A phenylalanine beside a proline, bordered by aspartates and glutamates, marked the site addressed on TsaE, a tRNA threonylcarbamoyladenosine biosynthesis protein from the Bacteroidota/Chlorobiota group. Every structure and binding effect described here was predicted by computation, not measured.

Target sequence: MTEKLPVHTEEFIFDRLGLDDAARWLFDKCASHAVWLFDAPMGAGKTTLIRAIIRRLDAGAFLGSPTFSIVHEYEGREGEKIFHFDLYRLKRFEELADIGFDMYLDRGDLIFVEWPEKALPFLDDYCRIRLEIIDPQTRRLILEKPVS

Starting minibinder: PPETAAIRFRAGGELFVFYLPEAPTLGSLEELEEAIAEAAEIYEQFQRLRERYPGNPELERAFRVFLMMFRAALRRYERFRRAQ

The two are predicted to dock like this:
């Protein structure tokens, strides 16, 4: 009997010319989940990928990762409420209660979370997106969803 | 075993610690039912502490954190139940 949460995984390999295709692939696979978690080492292209996703939503100018402000808010073309979190600077998961993370979960149509480990205690469902470096030009997306 | 988070706070000069599983790491209806039952017991303990130490800021913050975790577990349980 496995103690680990069973997951469904899928992969997509891309280079810089395939960045829009990678964003489209994520929408095809994750559209039914409001919460998208991004795991990637520093420098893997996580911010560039999220920028491509925000652009595809026609949600205005990308504001960068909210490393200091914790959250950036966007409104998509169809009025979607989009929240982009960067939890890199959080020290304890309880700080998410202080900023009202549950209110963002209730209000958000799409929620992107970088450095997501501290958010996990408060989540019921998500797509987990890992970005790996294959070589300087090539990345691998690995999508993990809890089996329902 | 599922991953757990600890909720810590001080009230009345004592340190209290409650452990809850992280809801996304629960993979079966049985695990979720057990987690919900444990959370319900912790909820009752929080209510007694809140009566004993009314207005304690650390306790109220800990209670908010707990409620967010409990809500996540309940929502995941409902998703699994509907899928059955």
């Amino acid at each position: 009997m496995t103690e680990k949460l069973p997951v469904h995984t899928e992969e997509f390999i891309f280079d810089r010319l395939g960045l829009d295709d990678a964003a489209r692939w994520l929408f095809d696979k994750c559209a039914s989940h409001a919460v998208w978690l991004f795991d990637a080492p520093m420098g893997a292209g996580k911010t560039t990928l999220i920028r491509a996703i925000i652009r595809r939503l026609d949600a205005g100018a990308f504001l960068g990762s909210p490393t200091f402000s914790i959250v950036h808010e966007y409104e998509g073309r169809e009025g979607e409420k989009i929240f982009h979190f960067d939890l890199y600077r959080l020290k304890r998961f309880e700080e998410l209660a202080d900023i009202g993370f549950d209110m963002y979960l209730d209000r958000g149509d799409l929620i992107f979370v970088e450095w997501p480990e501290k958010a996990l205690p408060f989540l019921d469902d998500y797509c987990r997106i890992r970005l790996e470096i294959i070589d300087p030009q090539t990345r691998r997306l690995i999508l993990e969803k809890p089996v329902s | 075993p599922p991953e757990t988070a600890a909720i810590r706070f001080r009230a009345g000069g004592e340190l209290f610690v409650f452990y809850l599983p992280e809801a996304p790491t629960l993979g079966s209806l049985e695990e979720l039912e057990e987690a919900i039952a444990e959370a319900a017991e912790i909820y009752e303990q929080f209510q007694r502490l809140r009566e004993r130490y009314p207005g304690n800021p650390e306790l109220e913050r800990a209670f908010r954190v707990f409620l967010m975790m409990f809500r996540a577990a309940l929502r995941r349980y409902e998703r699994f139940r509907r899928a059955q």

Mutations and residues numbered up to 84 refer to the binder unless marked otherwise, and higher numbers refer to the target. At the start, V65, M68, M69 and A72 of the binder's second helix surrounded that phenylalanine, F122, while A5 and E22 lay against P121. Arginines along the same helix paired with the target's D98, D106, D124 and D125.

Trial 1 introduced E22Q and E51A, which scored above the start and gave a new running best. Loop residue 22 rested on P121 before and after, and position 51 in the first helix had no lasting target contact. Shedding negative charge may have suited this acidic site, though neither mutation was tested alone.

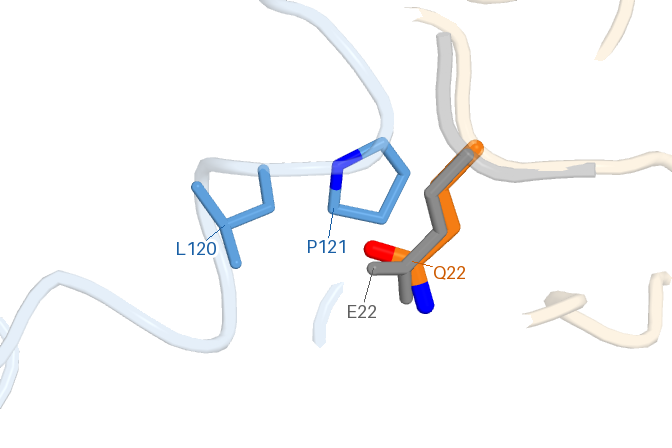
E22Q, with the old side chain in gray, the new one in orange and target L120 and P121 in blue. The close-ups each come from a single predicted structure, whose polar contacts are dashed; a bond that most other predictions lack is treated as absent in the text.

Trial 2 combined G27P, R64K, A72Y and R76Q, for a large predicted loss. A72 had sat against F122 and L123, and R76 had hydrogen-bonded to the backbone of D124. The variant could not be placed reliably, so crowding by tyrosine and loss of that bond were only possible explanations.

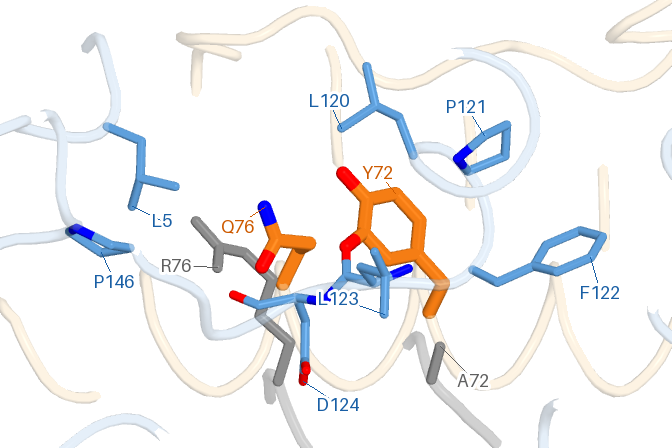
A72Y and R76Q, shown with target F122, L123 and D124.

With A6V, A23D, A72G and R76I, trial 3 scored far below the running best. No dependable binding geometry emerged. Glycine removed the methyl group that had met F122 and L123 and may have loosened the helix, while an isoleucine side chain could not hydrogen-bond to D124. A6 and A23 had only grazed the target.

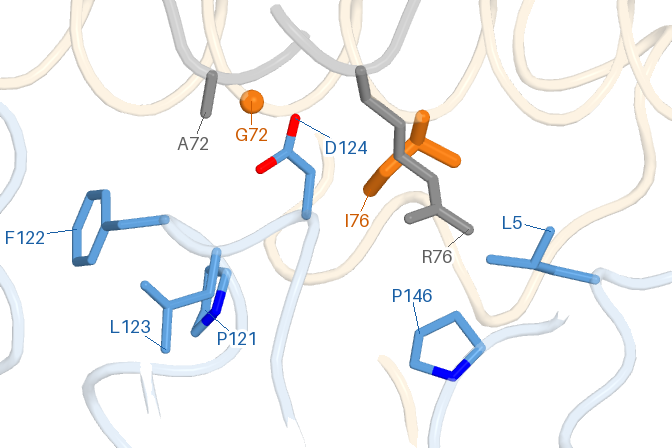
R76I and A72G, with target residues including F122, L123 and D124.

In trial 4, E3I, A6T, G27A and R71M lowered predicted affinity. Methionine gave up the salt bridge from R71 to D106, and the binder shifted, with R75 trading D106 for D124. New contacts from A27 to target K4 and from F80 to target L5 apparently did not compensate.

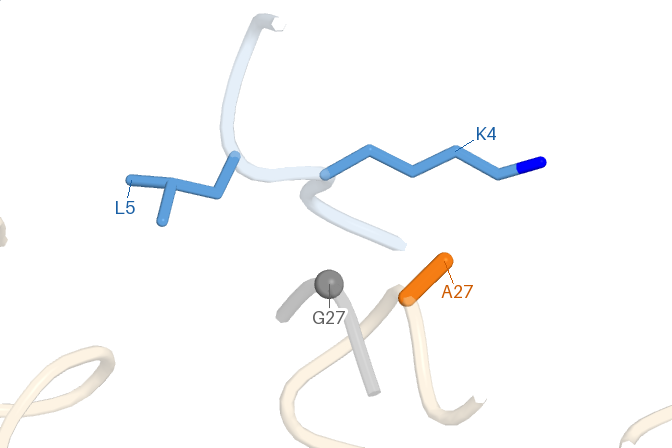
G27A beside target K4 and L5.

The mutations of trial 5, E3Q, A5G, V65L and R76N, were predicted to destabilize the complex greatly. A5 in the first strand had touched F93 and P121, and V65 had fitted against F93, E94 and F122. Reshaping this nonpolar cluster or shortening the side chain that reached D124 could have been responsible, but the new placement was too uncertain to tell.

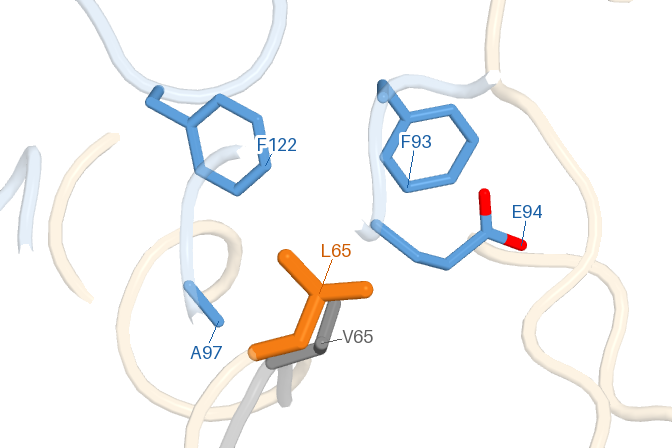
V65L among target F93, E94, A97 and F122.

Trial 6 made E3T, Q22E and R64I, and predicted affinity was much lower. The variant had no trustworthy arrangement on the target. Restoring a carboxylate beside P121 while removing a positive charge near D98 plausibly worsened the match to an acidic surface.

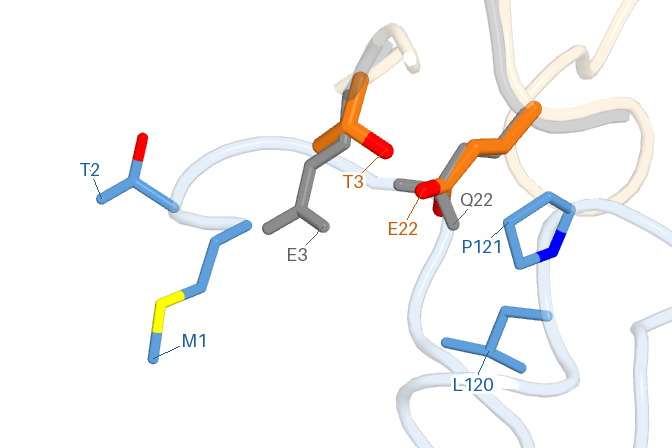
Q22E and E3T, with target M1, T2, L120 and P121.

S28T and R64H, in trial 7, scored about level with the running best and were not kept. H64 lay against A97 and hydrogen-bonded to D102, where arginine had only brushed D98, and T28 reached target T2. The binder also shifted, losing contacts from A5 to P121 and from P24 to L123, so gains and losses may have cancelled.

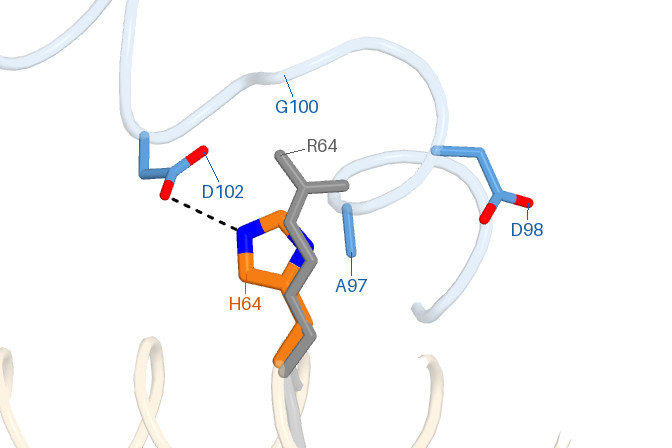
R64H near target A97, D98 and D102.

Trial 8 paired P1G with P24S for a predicted gain, and both were carried forward. In the loop, P24 had rested on L120, L123 and Y126. Serine instead met D124 and Y126, making a hydrogen bond to the latter. R75 left D106 for a salt bridge with D124 and a hydrogen bond to the F122 backbone. This polar network was a plausible cause, although P1G, which removed a faint terminal contact, could have contributed.

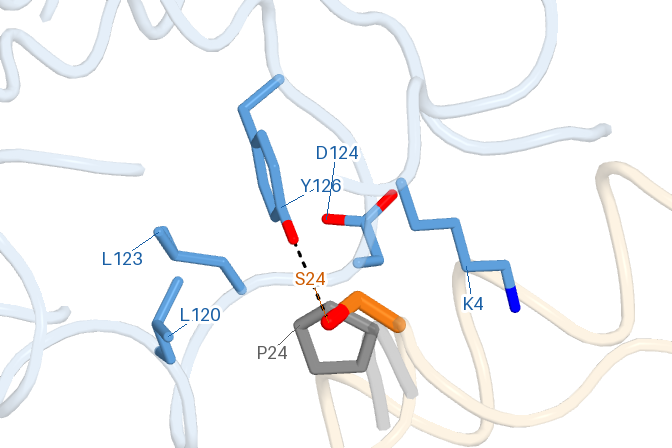
P24S with target L120, L123, D124 and Y126.

Trial 9 brought A23V, S24M, A72F and R75K, and scored far below the running best. The binder moved, with V23 and M24 forming backbone hydrogen bonds to P121 and F72 spreading across D102, L105 and F122. However, the bond to Y126 disappeared, K75 paired with D106 instead of D124, and V65 came off F122. The added bulk may have displaced better contacts than it made.

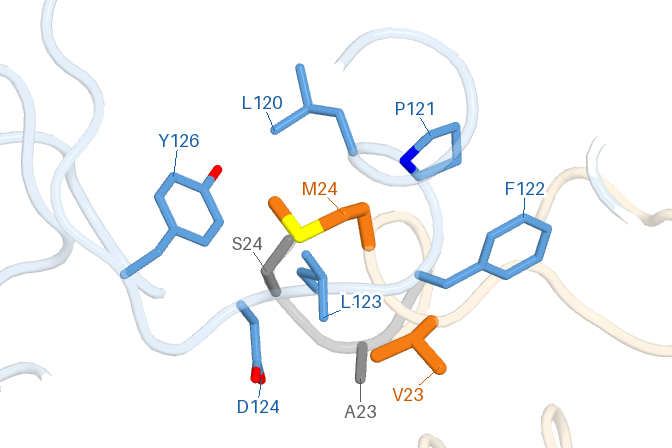
S24M and A23V, with target residues including P121, F122, D124 and Y126.

For A6I, Q22R and A72F in trial 10, the result was a large predicted loss. Q22 had lain on P121 and A72 on F122, but their replacements could not be located with confidence. Another loss with an aromatic ring at 72 suggested limited room there, without isolating that mutation.

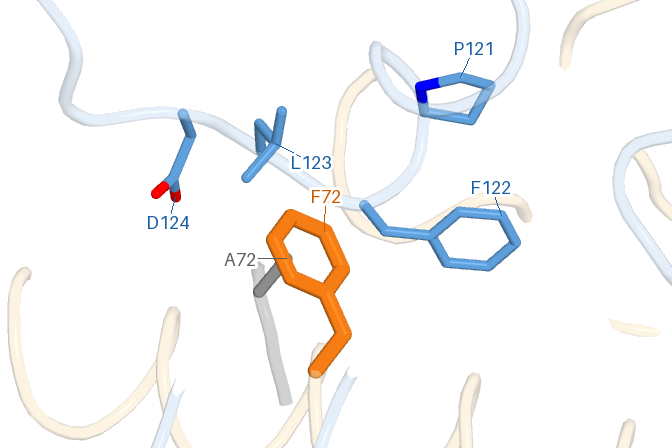
A72F beside target P121, F122, L123 and D124.

In trial 11, A5V, L26I, E31R and F70L were predicted to stabilize the complex, and all entered the running best. Valine reached both F93 and P121, where alanine had by then touched only P121. R31 in the first helix formed a new salt bridge with target E3, while I26 skimmed target L5 and L70 stayed off the interface. Fuller nonpolar packing and the charge reversal were the likeliest contributors.

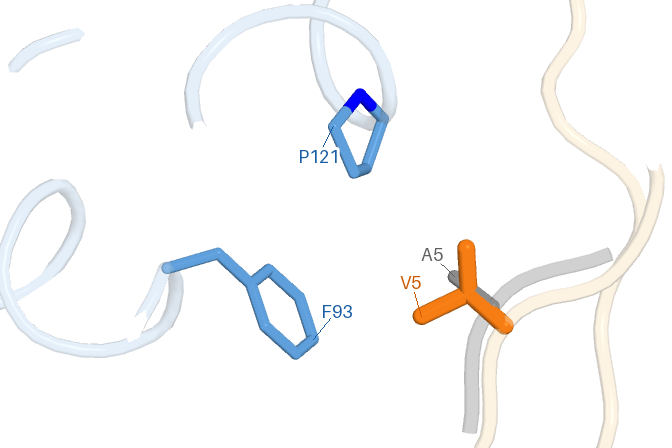
A5V next to target F93 and P121.

Trial 12, E3V with R71A, left predicted affinity essentially unchanged and was not adopted. Alanine removed the salt bridge that R71 now made with D102, and position 3 lost a marginal contact with target T2. That salt bridge therefore seemed dispensable in this design.

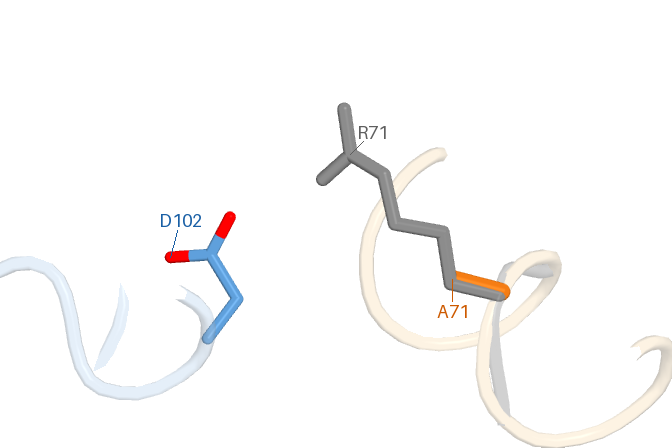
R71A and target D102.

E3Y, T25M, R61N and R64H put trial 13 below the running best. Both arginines had formed salt bridges with D98, and R61 had also leaned on E94. N61 offered D98 a hydrogen bond, while H64 turned to A97 and D102. Leaving D98 without either charged partner probably mattered more than the peripheral mutations at 3 and 25.

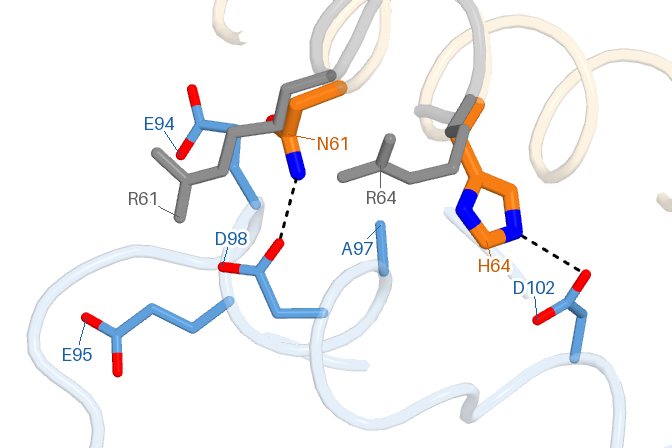
R61N and R64H, with target E94, A97, D98 and D102.

Trial 14 combined E3V, E44P and A73I, which raised predicted affinity and were retained. V3 only grazed target T2, as glutamate had, and neither helix position, 44 or 73, held a target contact before or after. Elsewhere, S24 settled against D124 and R79 bonded to its backbone, while R76 lost its packing there. The mutated residues' own contacts did not explain the gain.

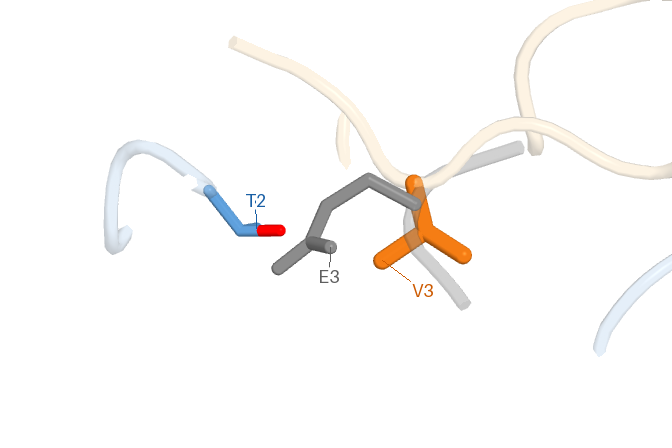
Binder mutation E3V near target T2.

Q22A and M68L, in trial 15, were predicted to destabilize the complex substantially. Glutamine had covered L120 and P121, whereas alanine scarcely reached P121. L68 kept methionine's partners, A97, D102 and F122, but R71 switched from D102 to D106 and S24 lost D124. Either the lost loop packing or the fit of a branched leucine could have accounted for the result.

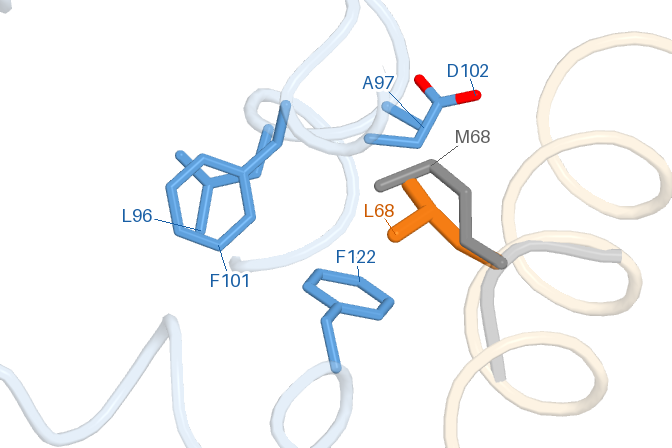
M68L among target A97, F101, D102 and F122.

Trial 16 tested G27Y and R64K, with no clear predicted gain or loss, so the running best stood. Tyrosine lay against target L5 and P146, where glycine had hardly touched L5. Lysine exchanged the D98 salt bridge for one with D102 and bonded to the A97 backbone. Contacts lost between D124 and both S24 and R79 may have offset these additions.

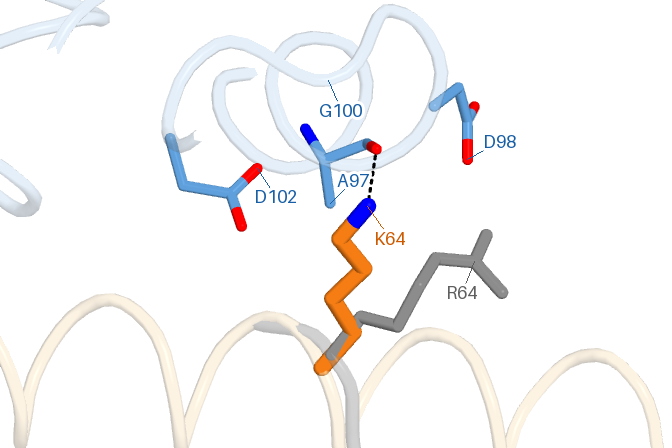
R64K with target A97, D98 and D102.

The best design overall came from trial 14 and scored far above the start. It carried P1G, E3V, A5V, E22Q, P24S, L26I, E31R, E44P, E51A, F70L and A73I. Its interface was predicted with confidence and also included backbone hydrogen bonds from G1 to target M1 and E3.

Final sequence: GPVTVAIRFRAGGELFVFYLPQASTIGSLERLEEAIAEAAEIYPQFQRLRARYPGNPELERAFRVFLMMLRAILRRYERFRRAQ

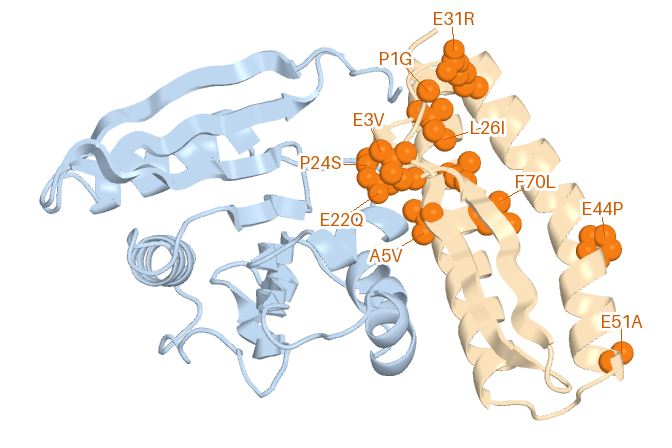
The final complex, with the target in pale blue, the binder in pale orange and side chains that differ from the start as orange spheres.

Taken together, the predictions favored a nonpolar center over the target's F93, P121 and F122, supplied by V5, V65, M68, M69 and a small alanine at 72. Beside it, they favored a neutral side chain at 22 long enough to cover L120 and P121, and a small polar serine at 24 near D124 and Y126. The acidic rim was best served by arginines: R61 and R64 at D98, R75, R76 and R79 around D124 and D125, and R31 at target E3. Position 64 tolerated lysine or histidine in some combinations, and 71 tolerated alanine. The changes to avoid, all seen only alongside other mutations, were an aromatic residue or glycine at 72, replacing R76, removing both positive charges at D98, and trimming 5 or 22 while putting leucine at 65 or 68.